# Minibinder design against a phage head-tail adaptor from Aurantimonadaceae

Target sequence: MTAKRLFIDPGLLRELAVLERPSETPDGMGGALIEWVAVGSVSIHIEPVSARRFERFDQAQGETRLRVLCRTAETIVRGRRFRIGERRLFIEAVYDPDESGRYLLCLCREEAQ

Starting binder: HLYVEITKEGDSPEEIRLYNEAKRKVLKILKSSLSYDEKEKKLRKVVKEYRKKIISASLRRHQ

The two are predicted to dock like this:
């Protein structure tokens, strides 16, 4: 098990994602077009989901919850999303997992395609 | 009120062209004088059509 003292090991941050923010274009009638605009690239680690009951349901029924580890950055906030190829991980919460100020753990949802 | 989301898959010229086409069509429908129900029907068709085209273009890029 490589994670004995390395639950927050920077070597785990091997997936490159694009961080995106939402941008609205109003239609003048109370509606809007929503676009996602790239903010920058972020190296991340997606923690495997072990919740059996919800994992099966979410994958079959529309969404999966994931934990994403990355280095601390002010740009990584709730309401933005990570994009990795066709995957889109919507950030619902962000916190400092070891209180070191070096890392963020993002609680994300991923919608089925 | 209608909120319509569009997203790129990649930055190839074909994908960018399709994205910009979808954006123009969506804005035209949103800003039109059509009823809510007519807008929803047209938007659903446009989003579905372009999502399919953009995904196909992204797959060709990876080959």
């Amino acid at each position: 098990m490589t994670a004995k003292r390395l639950f927050i090991d920077p070597g785990l941050l091997r997936e490159l994602a694009v961080l995106e923010r939402p941008s609205e274009t109003p239609d003048g009638m109370g509606g809007a077009l929503i676009e996602w605009v790239a903010v920058g690239s972020v190296s991340i680690h997606i923690e495997p989901v072990s919740a059996r009951r919800f994992e099966r349901f979410d994958q079959a029924q529309g969404e999966t919850r994931l934990r994403v580890l990355c280095r601390t950055a002010e740009t990584i906030v709730r309401g933005r999303r990570f994009r990795i190829g066709e995957r889109r991980l919507f950030i619902e919460a962000v916190y400092d997992p070891d209180e070191s100020g070096r890392y963020l753990l993002c609680l994300c949802r991923e919608e089925a395609q | 009120h209608l909120y319509v989301e569009i997203t790129k898959e990649g930055d190839s010229p074909e994908e960018i062209r399709l994205y910009n086409e979808a954006k123009r069509k969506v804005l035209k429908i949103l800003k039109s004088s059509l009823s809510y129900d007519e807008k929803e029907k047209k938007l659903r068709k446009v989003v579905k059509e372009y999502r399919k085209k953009i995904i196909s273009a992204s797959l060709r890029r990876h080959q």

All structures and binding effects here were computed rather than measured, and the predictions could be mistaken.

## Round 1: K to R at position 8

With K to R at position 8, the binder was predicted to bind less avidly than its parent, the best design so far. In the binder's first strand, K8 had made a backbone hydrogen bond to target R83. Arginine kept the positive charge, but the variant had no reliable pose to explain the loss. K8 stayed.

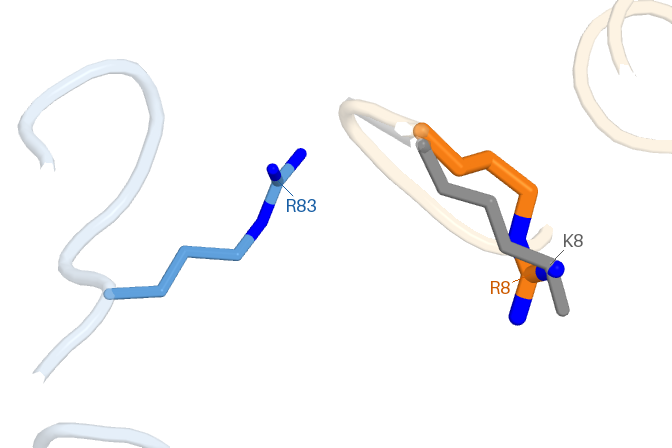
K to R at position 8 near target R83, with the old side chain gray, the new one orange and the target blue. Only one of the repeated predictions is pictured each time, with dashes for its possible hydrogen bonds; only those that persist from model to model count as bonds in the text.

## Round 2: E to Y at position 5, E to Y at position 9, R to Q at position 51

With these edits, predicted affinity fell sharply. Binder E5, in the first strand, had lain against target I34 and W36, hydrogen-bonded to W36 and formed a salt bridge with R81. Binder E9, in the following loop, had paired with target R83 and R88. Removing both acids probably outweighed any relief from moving binder R51's positive charge away from target R88, though the placement was uncertain and no edit was isolated. The parent stayed.

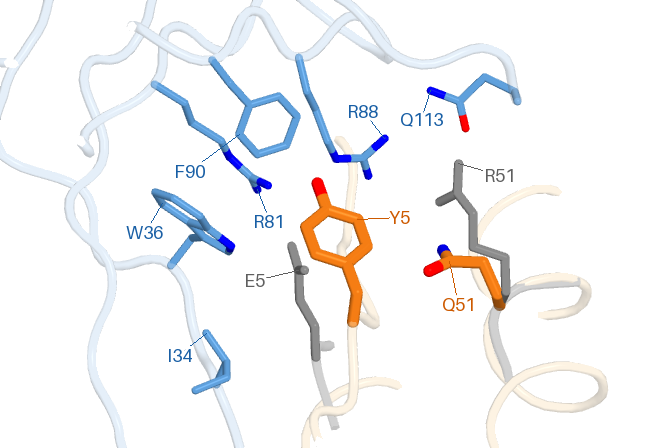
E to Y at position 5 and R to Q at position 51, with target I34, W36, R81, R88 and Q113.

## Round 3: L to I at position 2, E to K at position 5

This variant's computed binding was judged far worse than the parent's, and it was dropped. Binder L2 had paired with target A32 through backbone atoms, which isoleucine also has. Lysine at position 5 replaced target R81's salt-bridge partner with a like charge, the likelier cause, although no dependable pose confirmed it.

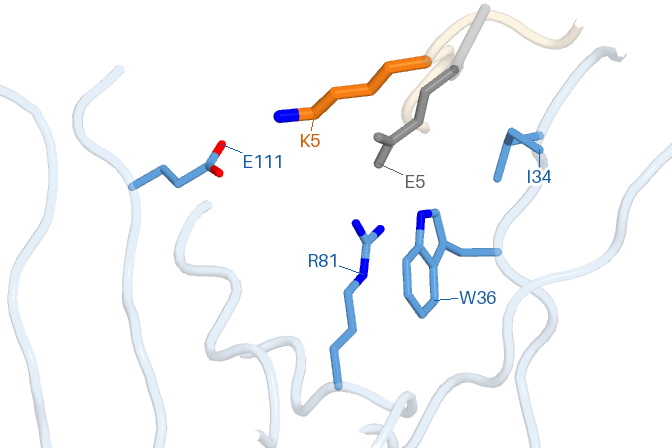
E to K at position 5, with target I34, W36, R81 and E111.

## Round 4: I to L at position 6

The modelled interface with I to L at position 6 was about as good as the parent's. Both side chains rested on target L33, and both backbones paired with I34. L6 added a backbone bond to target W36, while binder K8 lost its bond to R83, perhaps an even trade. I6 stayed.

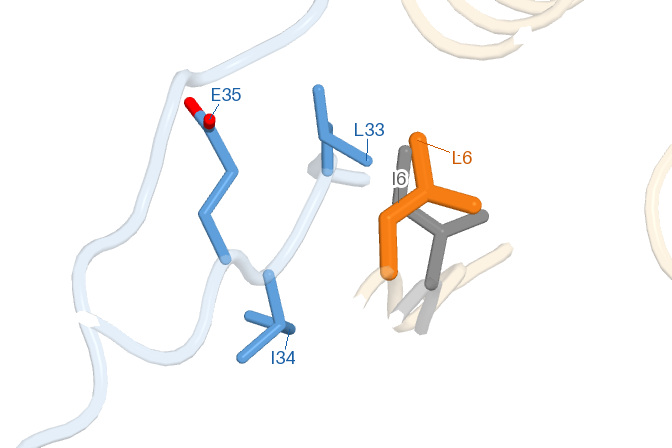
I to L at position 6, with target L33, I34 and E35.

## Round 5: E to L at position 5

With E to L at position 5, predicted recognition of the target was far poorer, and the edit was discarded. Leucine could in principle cover target I34 and W36, but its side chain offered neither a hydrogen bond nor a charge for R81. No trustworthy pose emerged, but this lone edit suggested that hydrophobic contact could not replace the glutamate's polar interactions.

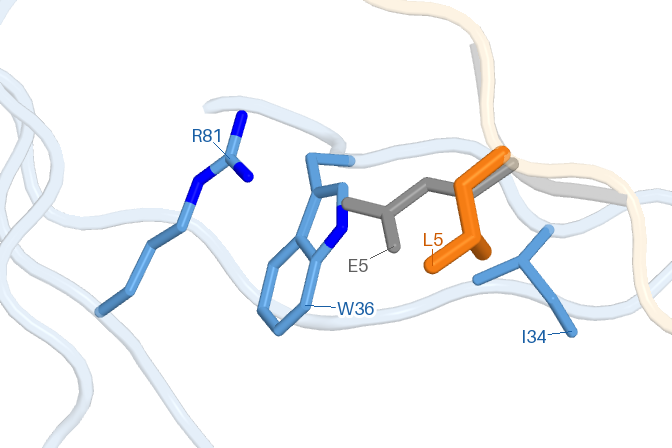
E to L at position 5, with target I34, W36 and R81.

## Round 6: Y to S at position 19

For Y to S at position 19, the result was a predicted gain in binding. In the binder's first helix, Y19 had leaned on target E35 and hydrogen-bonded to it, and serine kept the bond with much less bulk. Binder V4 now reached target L33, while binder I6 gained contact with E35 and a backbone bond to W36. Binder K8 lost its bond to target R83, and binder E9 moved away from both R88 and the like-charged E86.

The smaller side chain may have let the strand settle closer to the target. This variant became the parent.

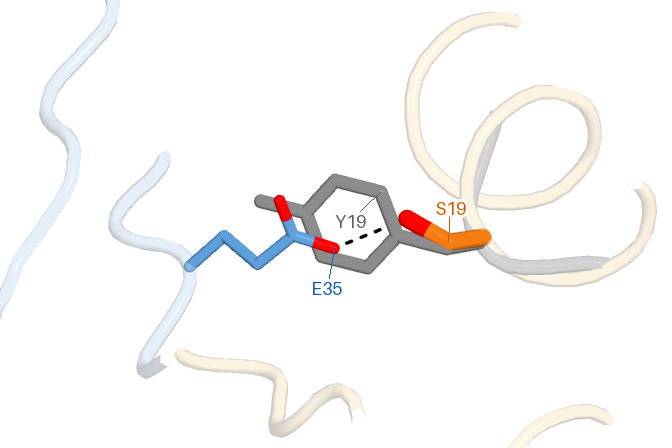
Y to S at position 19, with target E35.

## Round 7: E to P at position 9

With E to P at position 9, the binder was expected to bind much less avidly. Binder E9 had formed a salt bridge with target R83. Proline removed the charge and restricted the loop's backbone, and without a reliable pose either could have been the cause. E9 stayed.

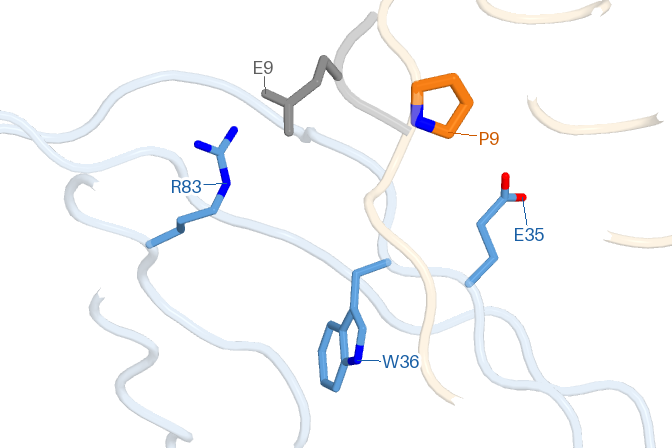
E to P at position 9, with target E35, W36 and R83.

## Round 8: I to L at position 6

When the S19 parent carried I to L at position 6, its predicted affinity dropped steeply. Binder I6 had touched target L33 and E35 and paired with the backbone of I34 and W36. The variant could not be placed with confidence, and the contacts did not explain why an edit that was neutral in round 4 cost so much here. It was not kept.

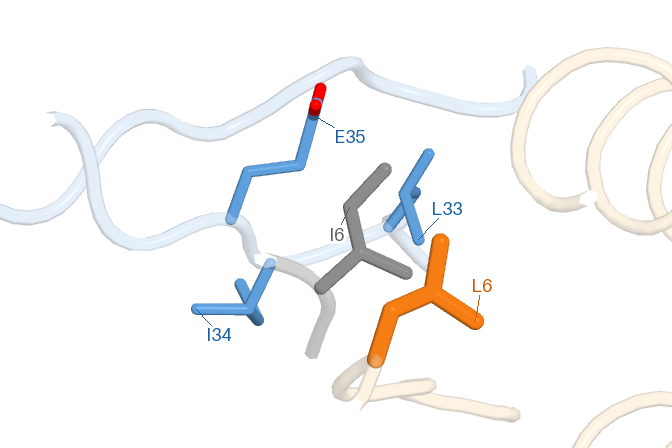
I to L at position 6, with target L33, I34 and E35.

## Round 9: K to N at position 8, V to W at position 26

This pair's computed binding was judged far worse, and the parent stayed. Binder K8 had lain against target E35 and paired with W36's backbone, while binder V26, in the first helix, touched target L33. Asparagine gave up a positive charge beside an acid, and tryptophan may have crowded L33. With no firm pose, neither effect could be singled out.

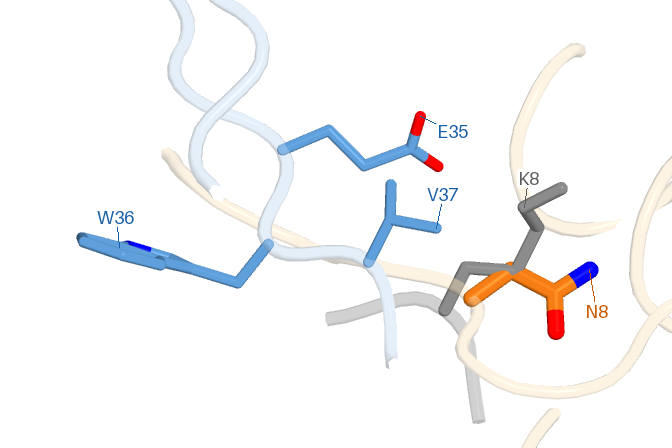
K to N at position 8, with target E35, W36 and V37.

## Round 10: E to D at position 5, R to S at position 51

The modelled interface was far worse with these edits, and both were dropped. Aspartate kept binder E5's charge but was one carbon shorter, possibly too short to lie along target W36 and reach R81. Serine removed the salt bridge from binder R51, in the second helix, to target E86. The pose was uncertain, and either loss could have mattered.

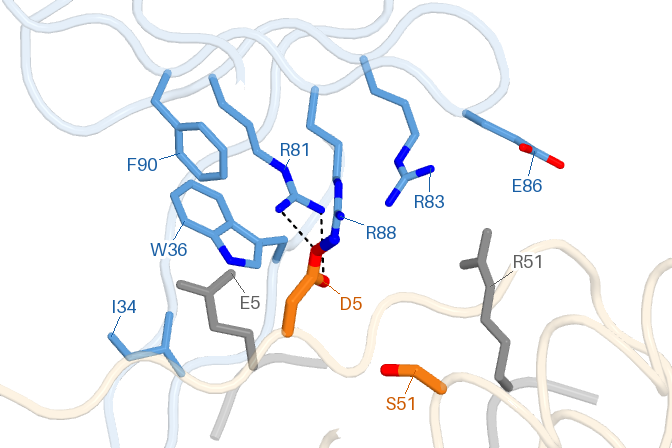
E to D at position 5 and R to S at position 51, with target I34, W36, R81, E86 and R88.

## Round 11: V to I at position 4, E to D at position 9

In this variant, predicted recognition was far poorer than in the parent, which stayed. Binder V4 had paired with the backbone of target A32 and I34 and touched L33. Isoleucine might have crowded that spot, or aspartate at position 9 might have fallen short of target R83. No credible pose was available to distinguish these ideas.

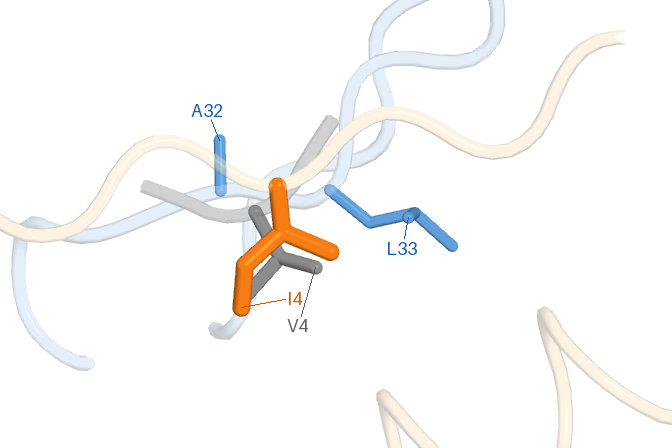
V to I at position 4, with target A32 and L33.

## Round 12: K to R at position 8, K to R at position 31

For these two edits, the predicted result was a gain in binding. Binder R8 kept lysine's backbone bond to target W36, added another to A38, touched V37 and formed a salt bridge with E35, despite the like-charged R21 nearby. In the first helix, binder R31 kept its contact with target D27 and added a hydrogen bond to P26's backbone. Elsewhere, binder E5, T7 and R51 lost contacts with target I34, R81 and E86, respectively.

Arginine's longer reach and extra hydrogen-bond donors plausibly helped. Since R8 alone had fared worse in round 1, any benefit from it presumably depended on S19 or R31. Both edits were carried forward.

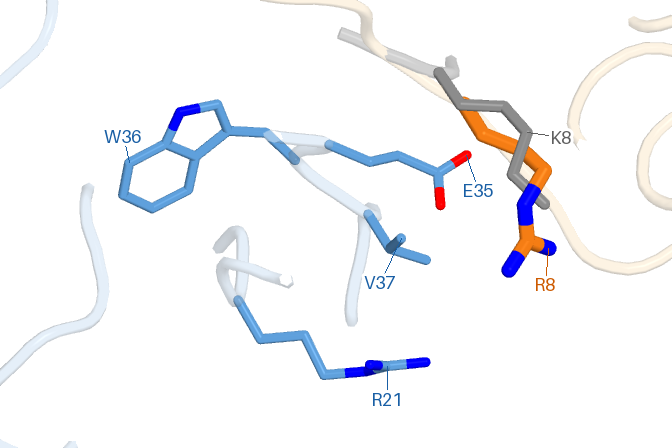
K to R at position 8, with target R21, E35, W36 and V37.

## Round 13: I to L at position 6, R to K at position 44, I to Q at position 54

With these edits, the binder was predicted to bind more avidly, and it became the parent. Binder L6 kept the contact with target L33 and the backbone bonds to I34 and W36, but no longer touched E35. Binder E5 lost its hydrogen bond to target W36. Positions 44 and 54, in the second helix, made no lasting target contact before or after. The contacts did not explain the gain, and no single edit could be credited.

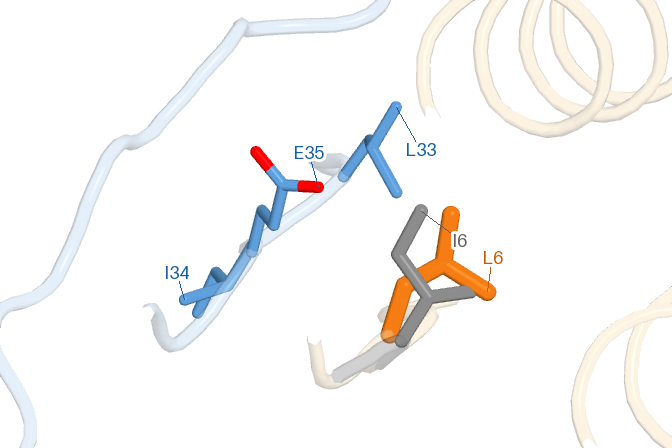
I to L at position 6, with target L33, I34 and E35.

## Round 14: H to T at position 1, Y to F at position 3, E to W at position 5

With these three edits, expected affinity fell a long way, and none was kept. Binder T1 touched target G30 as histidine had. Binder F3 still lay on target G31 and A32 but, lacking the hydroxyl, lost the hydrogen bond to G30's backbone. Binder W5 covered target I34 and W36 but gave up the salt bridge with R81. Added hydrophobic contact apparently did not repay two lost polar interactions.

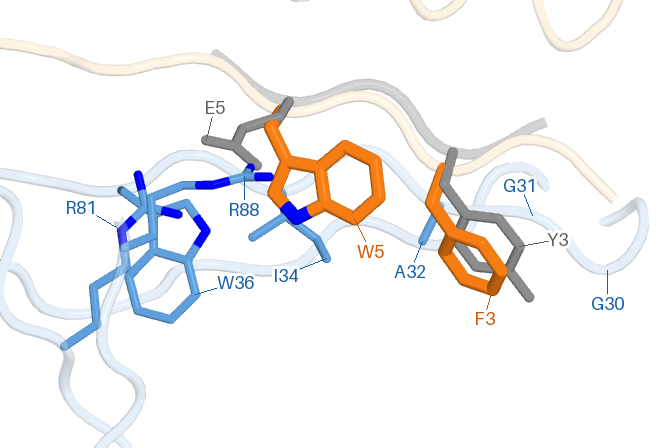
E to W at position 5 and Y to F at position 3, with target G30, G31, A32, I34, W36 and R81.

## Round 15: V to I at position 4, E to K at position 5, L to Y at position 6

This variant's computed binding was judged far worse, and it was set aside. The binder took a different pose, in which its I4 kept the backbone bond to target A32 but lost I34 and L33. Binder K5 left target W36 and R81 for M29's backbone, and binder Y6 bonded to target E24 and G30 instead of I34 and W36. Charge reversal and added bulk may together have disrupted the strand pairing.

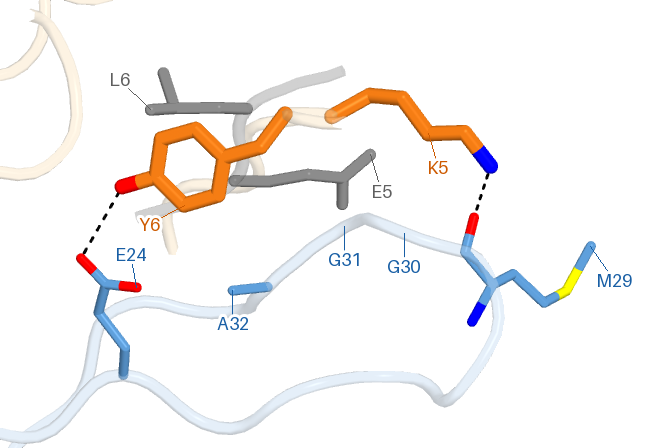
L to Y at position 6 and E to K at position 5, with target E24, M29, G30 and A32.

## Round 16: V to I at position 4, L to D at position 6

The modelled interface for this pair was far worse, and the parent stayed. Binder V4 and L6 had both rested on target L33. Aspartate put a charge against that hydrophobic residue, near the acidic E35, and generally suits strands poorly. It was a plausible cause, but the pose was unreliable and I4 could have contributed.

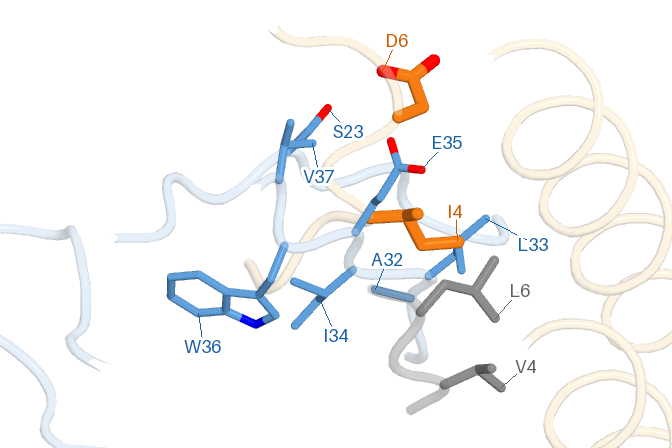
V to I at position 4 and L to D at position 6, with target A32, L33, I34 and E35.

## Round 17: L to V at position 6, T to V at position 7, S to Y at position 19

With these edits, predicted recognition was far poorer, and they were rejected. Valine shortened the binder side chain resting on target L33, while binder T7 had only grazed target E20, W36, R81 and R83. Tyrosine restored the bulk beside target E35 that round 6 had removed. That reversal may have contributed, but no reliable pose was found.

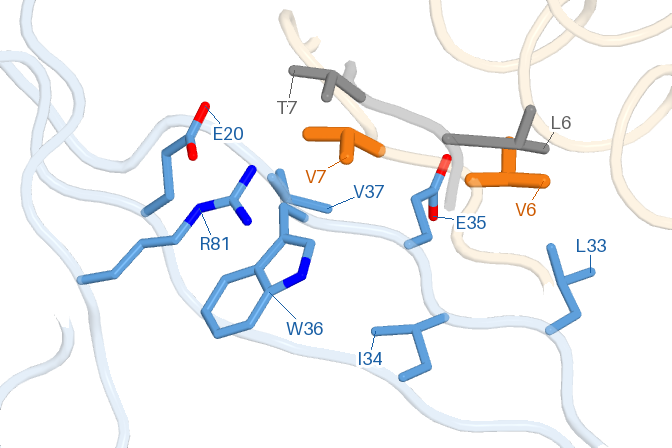
L to V at position 6 and T to V at position 7, with target L33, E35, W36 and R81.

## The final design and what the target favored

The best design came from round 13 and carried L6, R8, S19, R31, K44 and Q54. It was predicted to bind far better than the starting binder, with a confidently modelled interface.

Final binder: HLYVELTREGDSPEEIRLSNEAKRKVLKILRSSLSYDEKEKKLKKVVKEYRKKQISASLRRHQ

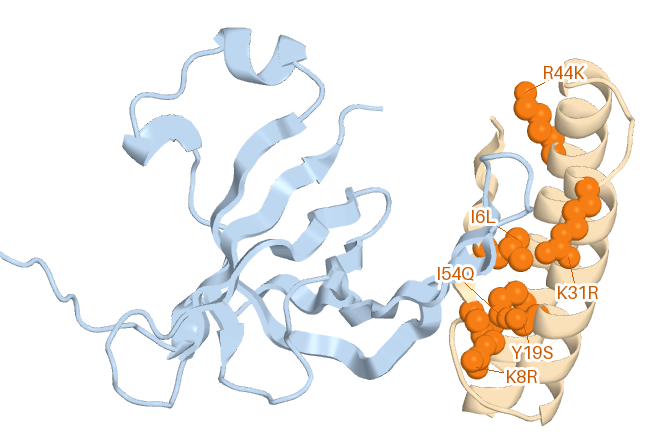
The final complex, with the target pale blue, the binder pale orange and the side chains that differ from the start as orange spheres.

The predictions favored a binder strand whose positions 2, 4, 6 and 8 paired with the target backbone from A32 to A38. Target L33 was covered by hydrophobic side chains at binder positions 4, 6, 26 and 27. Valine was the supported choice at position 4, and either isoleucine or leucine at position 6, depending on the rest of the sequence.

Around this core, the models favored glutamates at binder positions 5 and 9, facing target R81 and R83. Target E35 was met by the binder's small, polar S19 and positive R8 and K23. Binder Y3 and R31 hydrogen-bonded to the target backbone at G30 and P26, with R8 and R31 supported only as a pair.

The predictions argued against replacing either glutamate, since every variant that did so fared far worse, although only L5 and P9 were tested alone. They also disfavored tyrosine at position 19. Evidence from combined edits alone further cautioned against isoleucine at position 4, a charge or an aromatic ring at position 6, and tryptophan at position 26.